Biochemist: An arginine gripped by several antibody residues marks this site on a CopG family transcriptional regulator from Pseudomonadota.

The target: MAQTTAQRQAAWRARRATAGKDGNGERRLDMWVSTEADLALARLARRSAVTKRLILEQLIARADGAIVRRLDPDSEQWDLYFKAPR

The starting Fv: VH: EVQLVESGGGVVQPGGSLRLSCAASGFTFSKFAMSWIRQAPGKGLEWVSGISHNGWDSYYRDSVKGRFTISRDNSRKTLYLQMNSLRAEDTAVYYCARLFSGPKLKPDSNYWGQGTTVTVSS VL: DIVMTQTPLSLPVTPGEPASISCRSNQDLRDSQGINWLEWYLQKPGQSPRLLIYKATNRLSGVPDRFSGSGAGTDFTLRISRVEAEDVGVYYCMQDLNEPYTFGQGTKVDIK

Modelled complex:
Amino acid sequence: MAQTTAQRQAAWRARRATAGKDGNGERRLDMWVSTEADLALARLARRSAVTKRLILEQLIARADGAIVRRLDPDSEQWDLYFKAPR
Amino acid sequence: EVQLVESGGGVVQPGGSLRLSCAASGFTFSKFAMSWIRQAPGKGLEWVSGISHNGWDSYYRDSVKGRFTISRDNSRKTLYLQMNSLRAEDTAVYYCARLFSGPKLKPDSNYWGQGTTVTVSS
Amino acid sequence: DIVMTQTPLSLPVTPGEPASISCRSNQDLRDSQGINWLEWYLQKPGQSPRLLIYKATNRLSGVPDRFSGSGAGTDFTLRISRVEAEDVGVYYCMQDLNEPYTFGQGTKVDIK
């Protein structure tokens, strides 16, 4: 018995919650950025021969890691940094 | 009490591979960046590689890029270094270290294991 | 890469006398807030290195007060006001401003 289109889309959405190598899921990022930022992202991806997504994730990981490596986990600054955004 | 215990060293021929492990205990491993530092016999200290607290990002000194891979398993509180295409100049004691660089350090904020010896010889 | 240069590389000392070790970098080690990301380590014979001084001038708790760090930017000094026999070993400066972190060559301090 073949799955309907609706059944296939529902199965795909259910897998998003645990997608990724660590099973933590993926989240959609949906926003407008400046033309300059978009063009720079394209250049970075082309230079490194990777996707725009990978470049974006690498930039975020480096910025986050640079902050976290200087935070004391027992400090108020740690708690503030990991507080959920508004 | 913070503990870092390295293992996986040994003798290997040039071109060979080894995987080093570092078992961590006594602190919340998943909150800290970790590093591998090595010291060739009779020589100084050399930072080899580092990895962010969540494993998103990793760093390598140029001489090991493409040959060494740092990784971590936060559920097992273990740091790894996969070393491929080993060369005689990789011969050293390899230390697992937590090199916390926060605003104020405590005596145990910066901690090094005892090291594991890697010998690359023909 | 940030290159760290220590002088001297060998420092024989008489117990009770002062000792001084210089560390120079080829790049300014200050971050945007003026913090100098420079550390001093001691490796005693047969032991793993241990931290003495962080952020150029801050002595780690438990380190004797005869140890002091000074300097800023590219030029740093570790001073031992009165060397004791237990201070024998190799001293390293290290920058942790940017990856790859880099060490000086080491200064071997030994009793004459």

Structural biologist: The structures are models, so every binding effect is predicted rather than measured. Numbering is sequential along each chain, and residues without VH or VL are the target's. Each variant builds on the best design so far, the baseline.

Biochemist: How does VH p.Ser101Asn stack up against the start?

Structural biologist: The serine grazes Arg69 and Arg70. Predicted binding is roughly level, so serine stays. Asparagine also just brushes them, and the VH Lys106 salt bridge to Asp74 disappears.

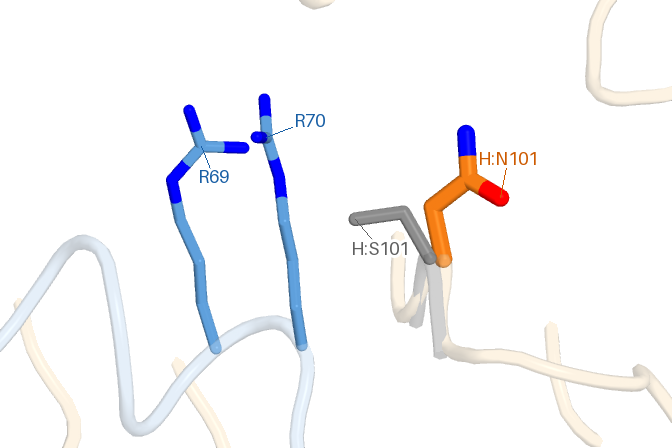
VH p.Ser101Asn beside Arg69 and Arg70, with the old side chain gray, the new orange and target residues blue. Throughout, dashed lines are the polar contacts of just the one model drawn; a bond that most other predictions lack is treated as absent in the text.

Biochemist: Would VH p.His53Tyr mature affinity?

Structural biologist: The histidine rests against Val68. Yes, predicted affinity rises, making this the baseline. Tyrosine hydrogen-bonds to Asp64 and contacts Asp64, Val68 and Phe82. Its longer reach probably outweighs VH Tyr59 leaving Arg62.

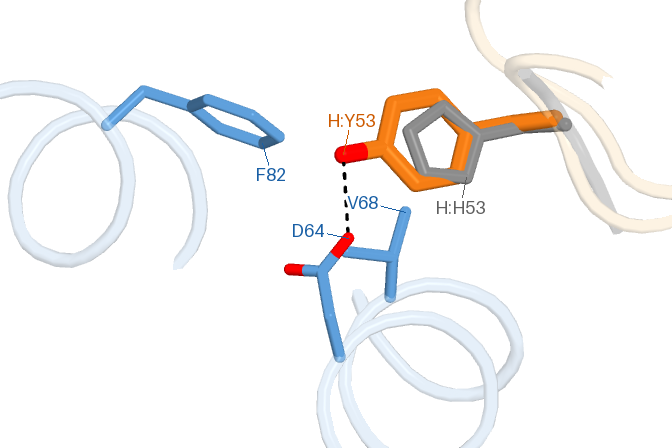
VH p.His53Tyr with Asp64, Val68 and Phe82.

Biochemist: What should I expect from VH p.Phe32Tyr + VH p.Trp56Leu?

Structural biologist: The old rings touch Pro73 and Ala61, respectively. Binding is expected to improve, and both changes carry forward. Tyrosine keeps Pro73, leucine skims Ala61, and VH Tyr59 returns to Arg62 with a hydrogen bond. Neither change can claim sole credit.

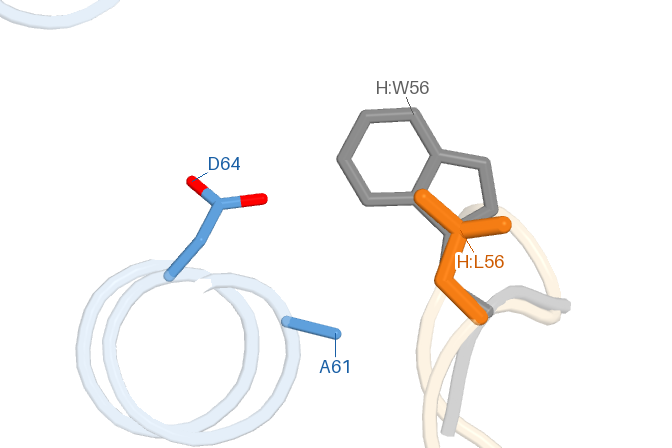
VH p.Trp56Leu near Ala61 and Asp64.

Biochemist: How does VH p.Tyr53Ile + VH p.Asp57Pro compare?

Structural biologist: The tyrosine holds Asp64, Val68 and Phe82; the aspartate touches Ala61 and salt-bridges Arg62. Predicted binding falls far behind the baseline, with no reliable pose. Losing the ring or constraining the loop with proline could be responsible.

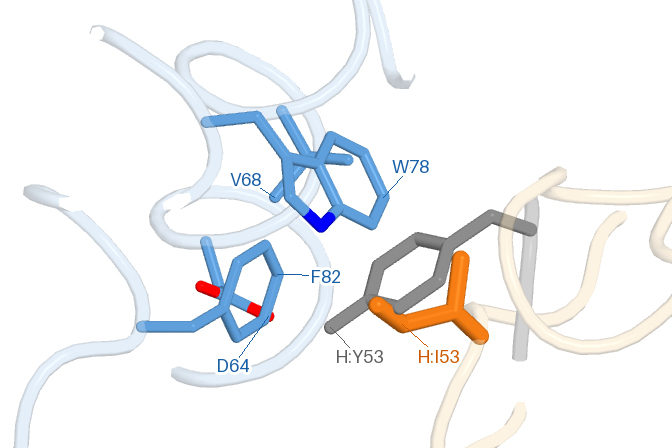
VH p.Tyr53Ile with Asp64, Val68, Trp78 and Phe82.

Biochemist: Is VH p.Tyr32Thr + VH p.Ser101Arg affinity-maturing?

Structural biologist: The tyrosine touches Pro73, and in this baseline the serine hydrogen-bonds to Arg69 and Arg70. No, modelled affinity erodes. Threonine loses Pro73, while the new arginine brings positive charge near both target arginines. Either could hurt.

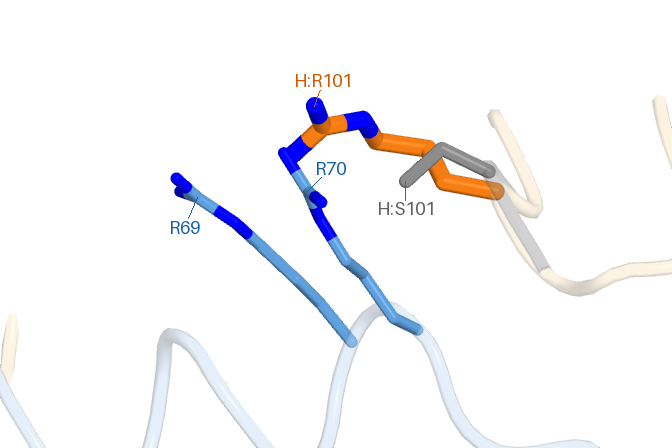
VH p.Ser101Arg beside Arg69 and Arg70.

Biochemist: What is the expected effect of VH p.Tyr53His + VH p.Leu56Trp?

Structural biologist: The tyrosine spans Asp64, Val68 and Phe82; the leucine hardly reaches Ala61. These reversions are expected to diminish binding greatly. Tryptophan contacts Ile60 and Ala61, but histidine retains only Val68, probably surrendering the earlier gain.

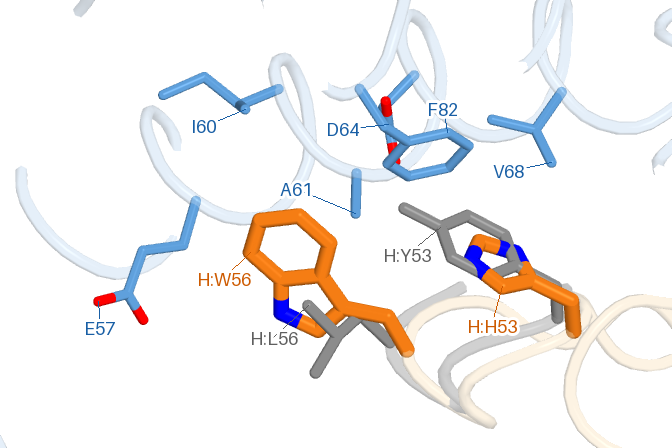
VH p.Tyr53His + VH p.Leu56Trp with Ile60, Ala61, Asp64, Val68 and Phe82.

Biochemist: Where does VH p.Tyr32Leu + VH p.Tyr53Glu stand?

Structural biologist: These tyrosines cover Pro73 and the patch around Val68. The prediction puts it far behind, without a trustworthy pose. Two rings go, and glutamate might repel Asp64.

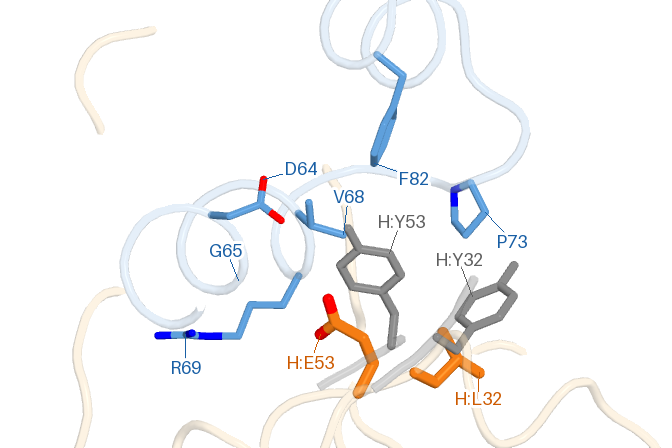
VH p.Tyr32Leu + VH p.Tyr53Glu with Asp64, Val68, Pro73 and Phe82.

Biochemist: Does VH p.Ser101Gly mature affinity?

Structural biologist: The serine bonds to Arg69 and Arg70. No, computed affinity drops. Glycine loses those bonds and merely grazes Asp72 and Pro73. The missing hydroxyl and a looser loop are plausible causes.

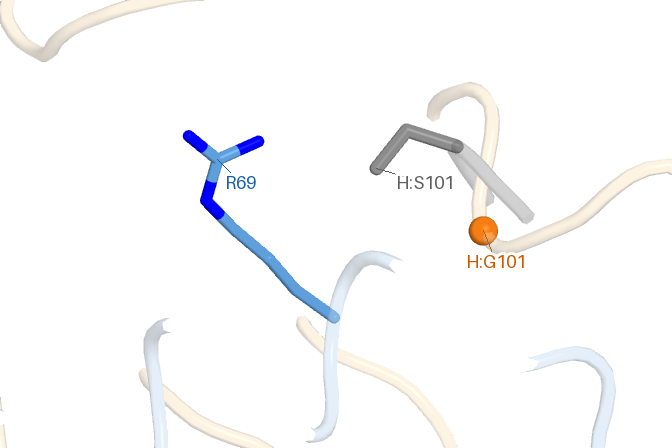
VH p.Ser101Gly near Arg69, with the old binder overlaid on the new pose.

Biochemist: What should VH p.Asp57Leu + VL p.Tyr101Ile do?

Structural biologist: The aspartate pairs with Arg62, and the tyrosine hydrogen-bonds to Arg69. Binding is expected to diminish. Leucine still touches Ala61 and Arg62, but isoleucine finds no lasting contact, and VH Tyr59 releases Arg62. The two changes' effects can't be separated.

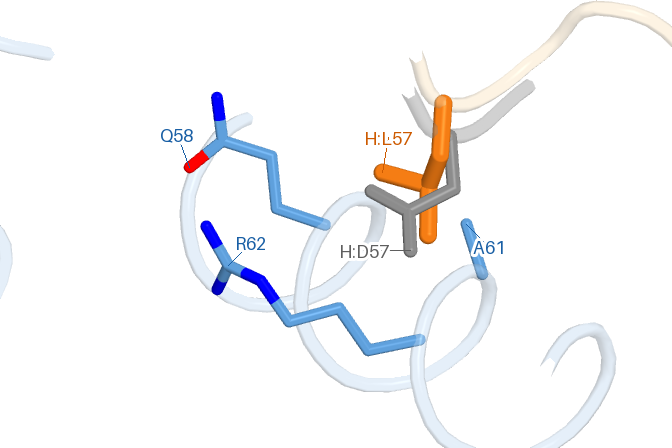
VH p.Asp57Leu with Gln58, Ala61 and Arg62.

Biochemist: How does VH p.Gly102Tyr stack up?

Structural biologist: The glycine skims Arg69 and Arg70. Predicted binding is roughly level, so the baseline stands. Tyrosine leans on Asp72, perhaps offsetting hydrogen bonds lost elsewhere to both arginines.

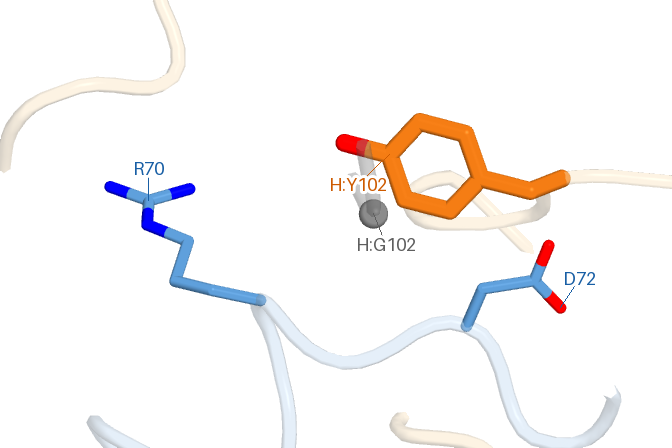
VH p.Gly102Tyr near Arg70 and Asp72, with the old binder overlaid on the new pose.

Biochemist: Would VH p.Asp57Ala + VH p.Phe100Tyr count as affinity-maturing?

Structural biologist: The aspartate salt-bridges Arg62; the phenylalanine lies along Leu71, Asp72 and Pro73. Yes, predicted affinity improves, and this becomes the baseline. Tyrosine hydrogen-bonds to the backbone of Leu71 and Asp72. Alanine still touches Ala61 and Arg62, the VH Ser58 backbone bonds to Arg62, and VH Pro103 meets Asp72. Together these gains apparently outweigh the lost salt bridge.

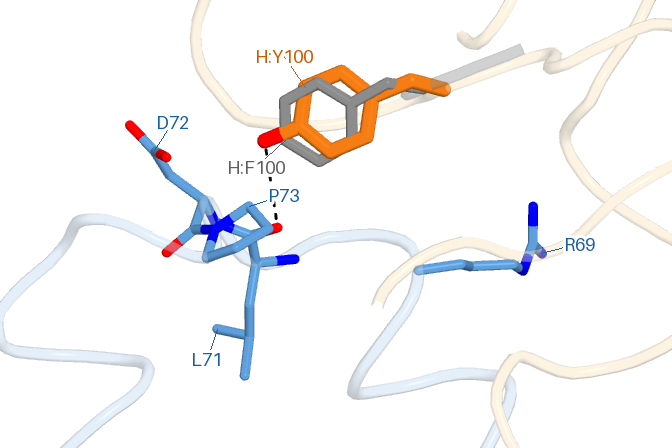
VH p.Phe100Tyr with Arg69, Leu71, Asp72 and Pro73.

Biochemist: What is expected of VH p.Leu56Phe?

Structural biologist: The leucine brushes Ala61. Essentially no effect on binding is expected, so leucine stays. Phenylalanine reaches Lys21 and Asp22; the contacts don't explain why that brings no gain.

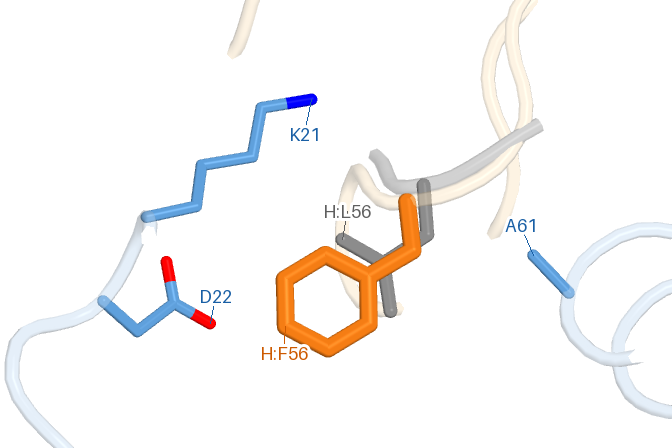
VH p.Leu56Phe with Lys21, Asp22 and Ala61.

Biochemist: How does VH p.Lys31Gln + VH p.Ala57Arg compare?

Structural biologist: The lysine lies against Pro73 and Trp78, the alanine against Ala61 and Arg62. Modelled binding is far behind. Those contacts persist, but VH Ser58 and VH Tyr59 lose Arg62. Repulsion between the new arginine and Arg62 seems likely, though glutamine may contribute.

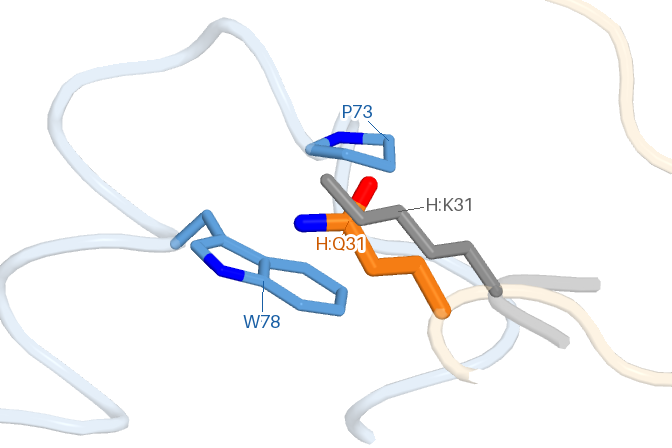
VH p.Lys31Gln beside Pro73 and Trp78.

Biochemist: Would VH p.Ala57Trp + VH p.Ser58Trp mature affinity?

Structural biologist: Both old residues contact Arg62, the serine through its backbone. No, predicted affinity erodes. VH Trp57 touches Ala61 and Arg62, but VH Trp58 has no stable partner, and VH Tyr59 loses Arg62. The combined bulk may displace the loop.

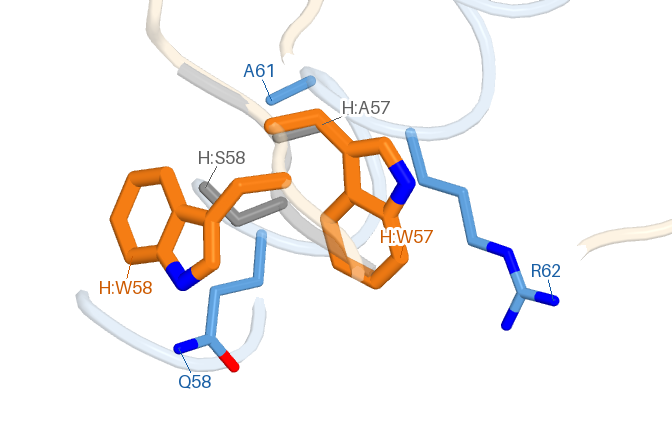
VH p.Ala57Trp + VH p.Ser58Trp with Gln58, Ala61 and Arg62.

Biochemist: What should I expect from VH p.Leu56Ile + VL p.Trp37Phe?

Structural biologist: The leucine grazes Ala61; the tryptophan rests against Arg70. Binding is expected to weaken. The replacements contact the same partners, but VH Ser101 loses its Arg70 bond and VH Pro103 leaves Asp72, suggesting an indirect cost.

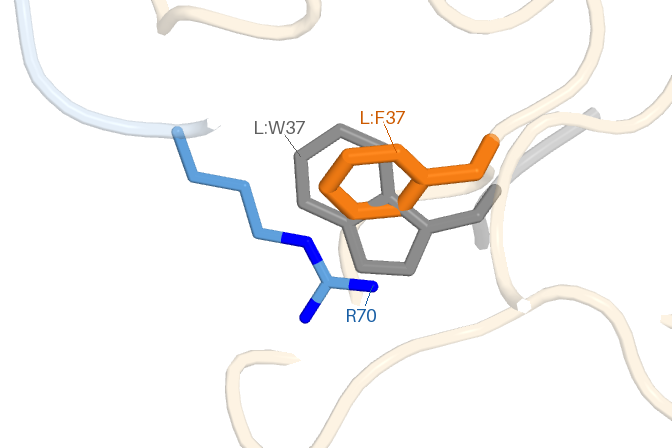
VL p.Trp37Phe beside Arg70.

Biochemist: Where does VH p.Tyr59Arg + VL p.Asp96Glu stand?

Structural biologist: The tyrosine touches Arg62; the aspartate's backbone bonds to Arg69 and Arg70. Predicted binding trails the baseline. Glutamate trades those bonds for an Arg69 salt bridge, and arginine puts like charge near Arg62. Either might be costly.

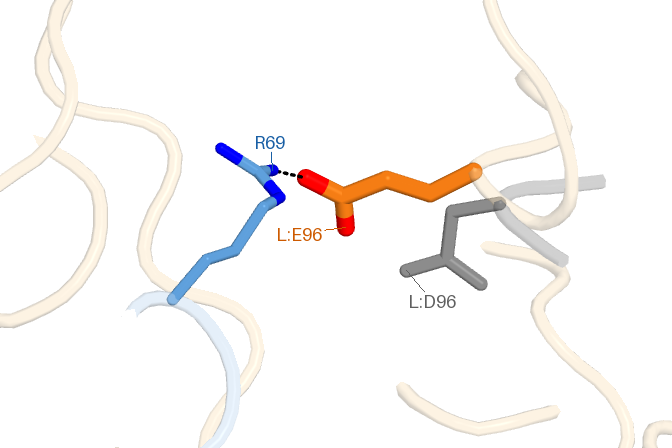
VL p.Asp96Glu beside Arg69.

Biochemist: Is VL p.Trp37Tyr + VL p.Leu97Val affinity-maturing?

Structural biologist: The tryptophan contacts Arg70; the leucine's backbone bonds to Arg69 and Arg70. No, computed affinity stays flat, and neither change is kept. These contacts survive, presumably because tyrosine still offers a ring and valine the same backbone.

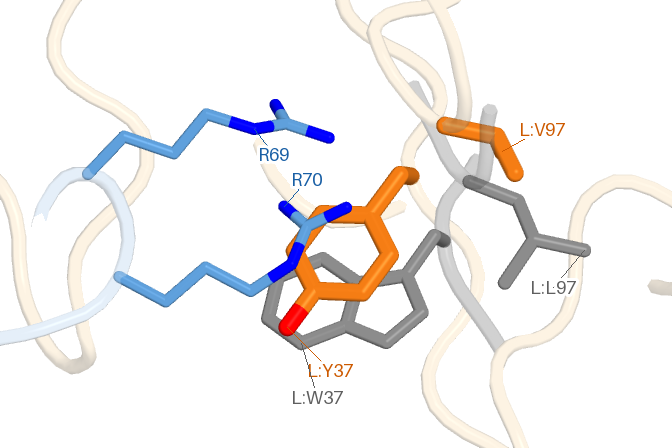
VL p.Trp37Tyr + VL p.Leu97Val with Arg69 and Arg70.

Biochemist: What should VH p.Lys31Arg do?

Structural biologist: The lysine touches Pro73 and Trp78. No appreciable effect is expected, so lysine stays. Arginine keeps both and adds a hydrogen bond to the Pro73 backbone, perhaps merely replacing one to water.

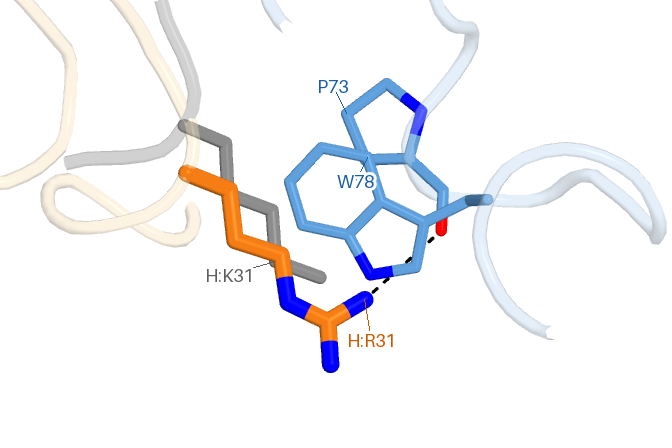
VH p.Lys31Arg beside Pro73 and Trp78.

Biochemist: Which design comes out best?

Structural biologist: VH p.Phe32Tyr + VH p.His53Tyr + VH p.Trp56Leu + VH p.Asp57Ala + VH p.Phe100Tyr, with VL unchanged. It is predicted to bind far better than the start, with moderate confidence in the interface.

Its sequences: VH: EVQLVESGGGVVQPGGSLRLSCAASGFTFSKYAMSWIRQAPGKGLEWVSGISYNGLASYYRDSVKGRFTISRDNSRKTLYLQMNSLRAEDTAVYYCARLYSGPKLKPDSNYWGQGTTVTVSS VL: DIVMTQTPLSLPVTPGEPASISCRSNQDLRDSQGINWLEWYLQKPGQSPRLLIYKATNRLSGVPDRFSGSGAGTDFTLRISRVEAEDVGVYYCMQDLNEPYTFGQGTKVDIK

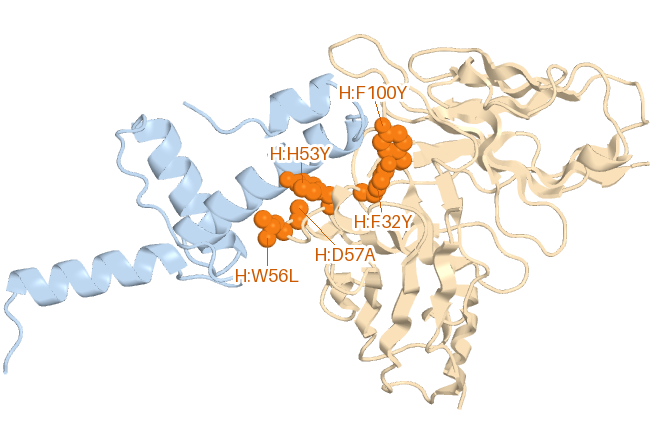
The final complex, target pale blue and binder pale orange, with side chains that differ from the start as orange spheres.

Biochemist: So what does this target want?

Structural biologist: The predictions favor tyrosines that combine packing with hydrogen bonding. VH Tyr53, against Asp64, Val68 and Phe82, is the only gain shown in isolation. VH Tyr100 along the Leu71 to Pro73 loop and VH Tyr32 on Pro73 each arrive with a partner change, while lysine or arginine at VH 31 covers Trp78.

Around Arg69 and Arg70, the models favor small, polar VH Ser101, hydrogen-bonding VL Tyr101, the backbones of VL Asp96 and VL Leu97, and tryptophan or perhaps tyrosine at VL 37. Arg62 is accommodated without a salt bridge by VH Ala57, VH Ser58 and VH Tyr59. Judging from paired changes, the predictions disfavor positive charge beside these three arginines, bulk at both VH 57 and VH 58, and removing the tyrosines at VH 32 and VH 53.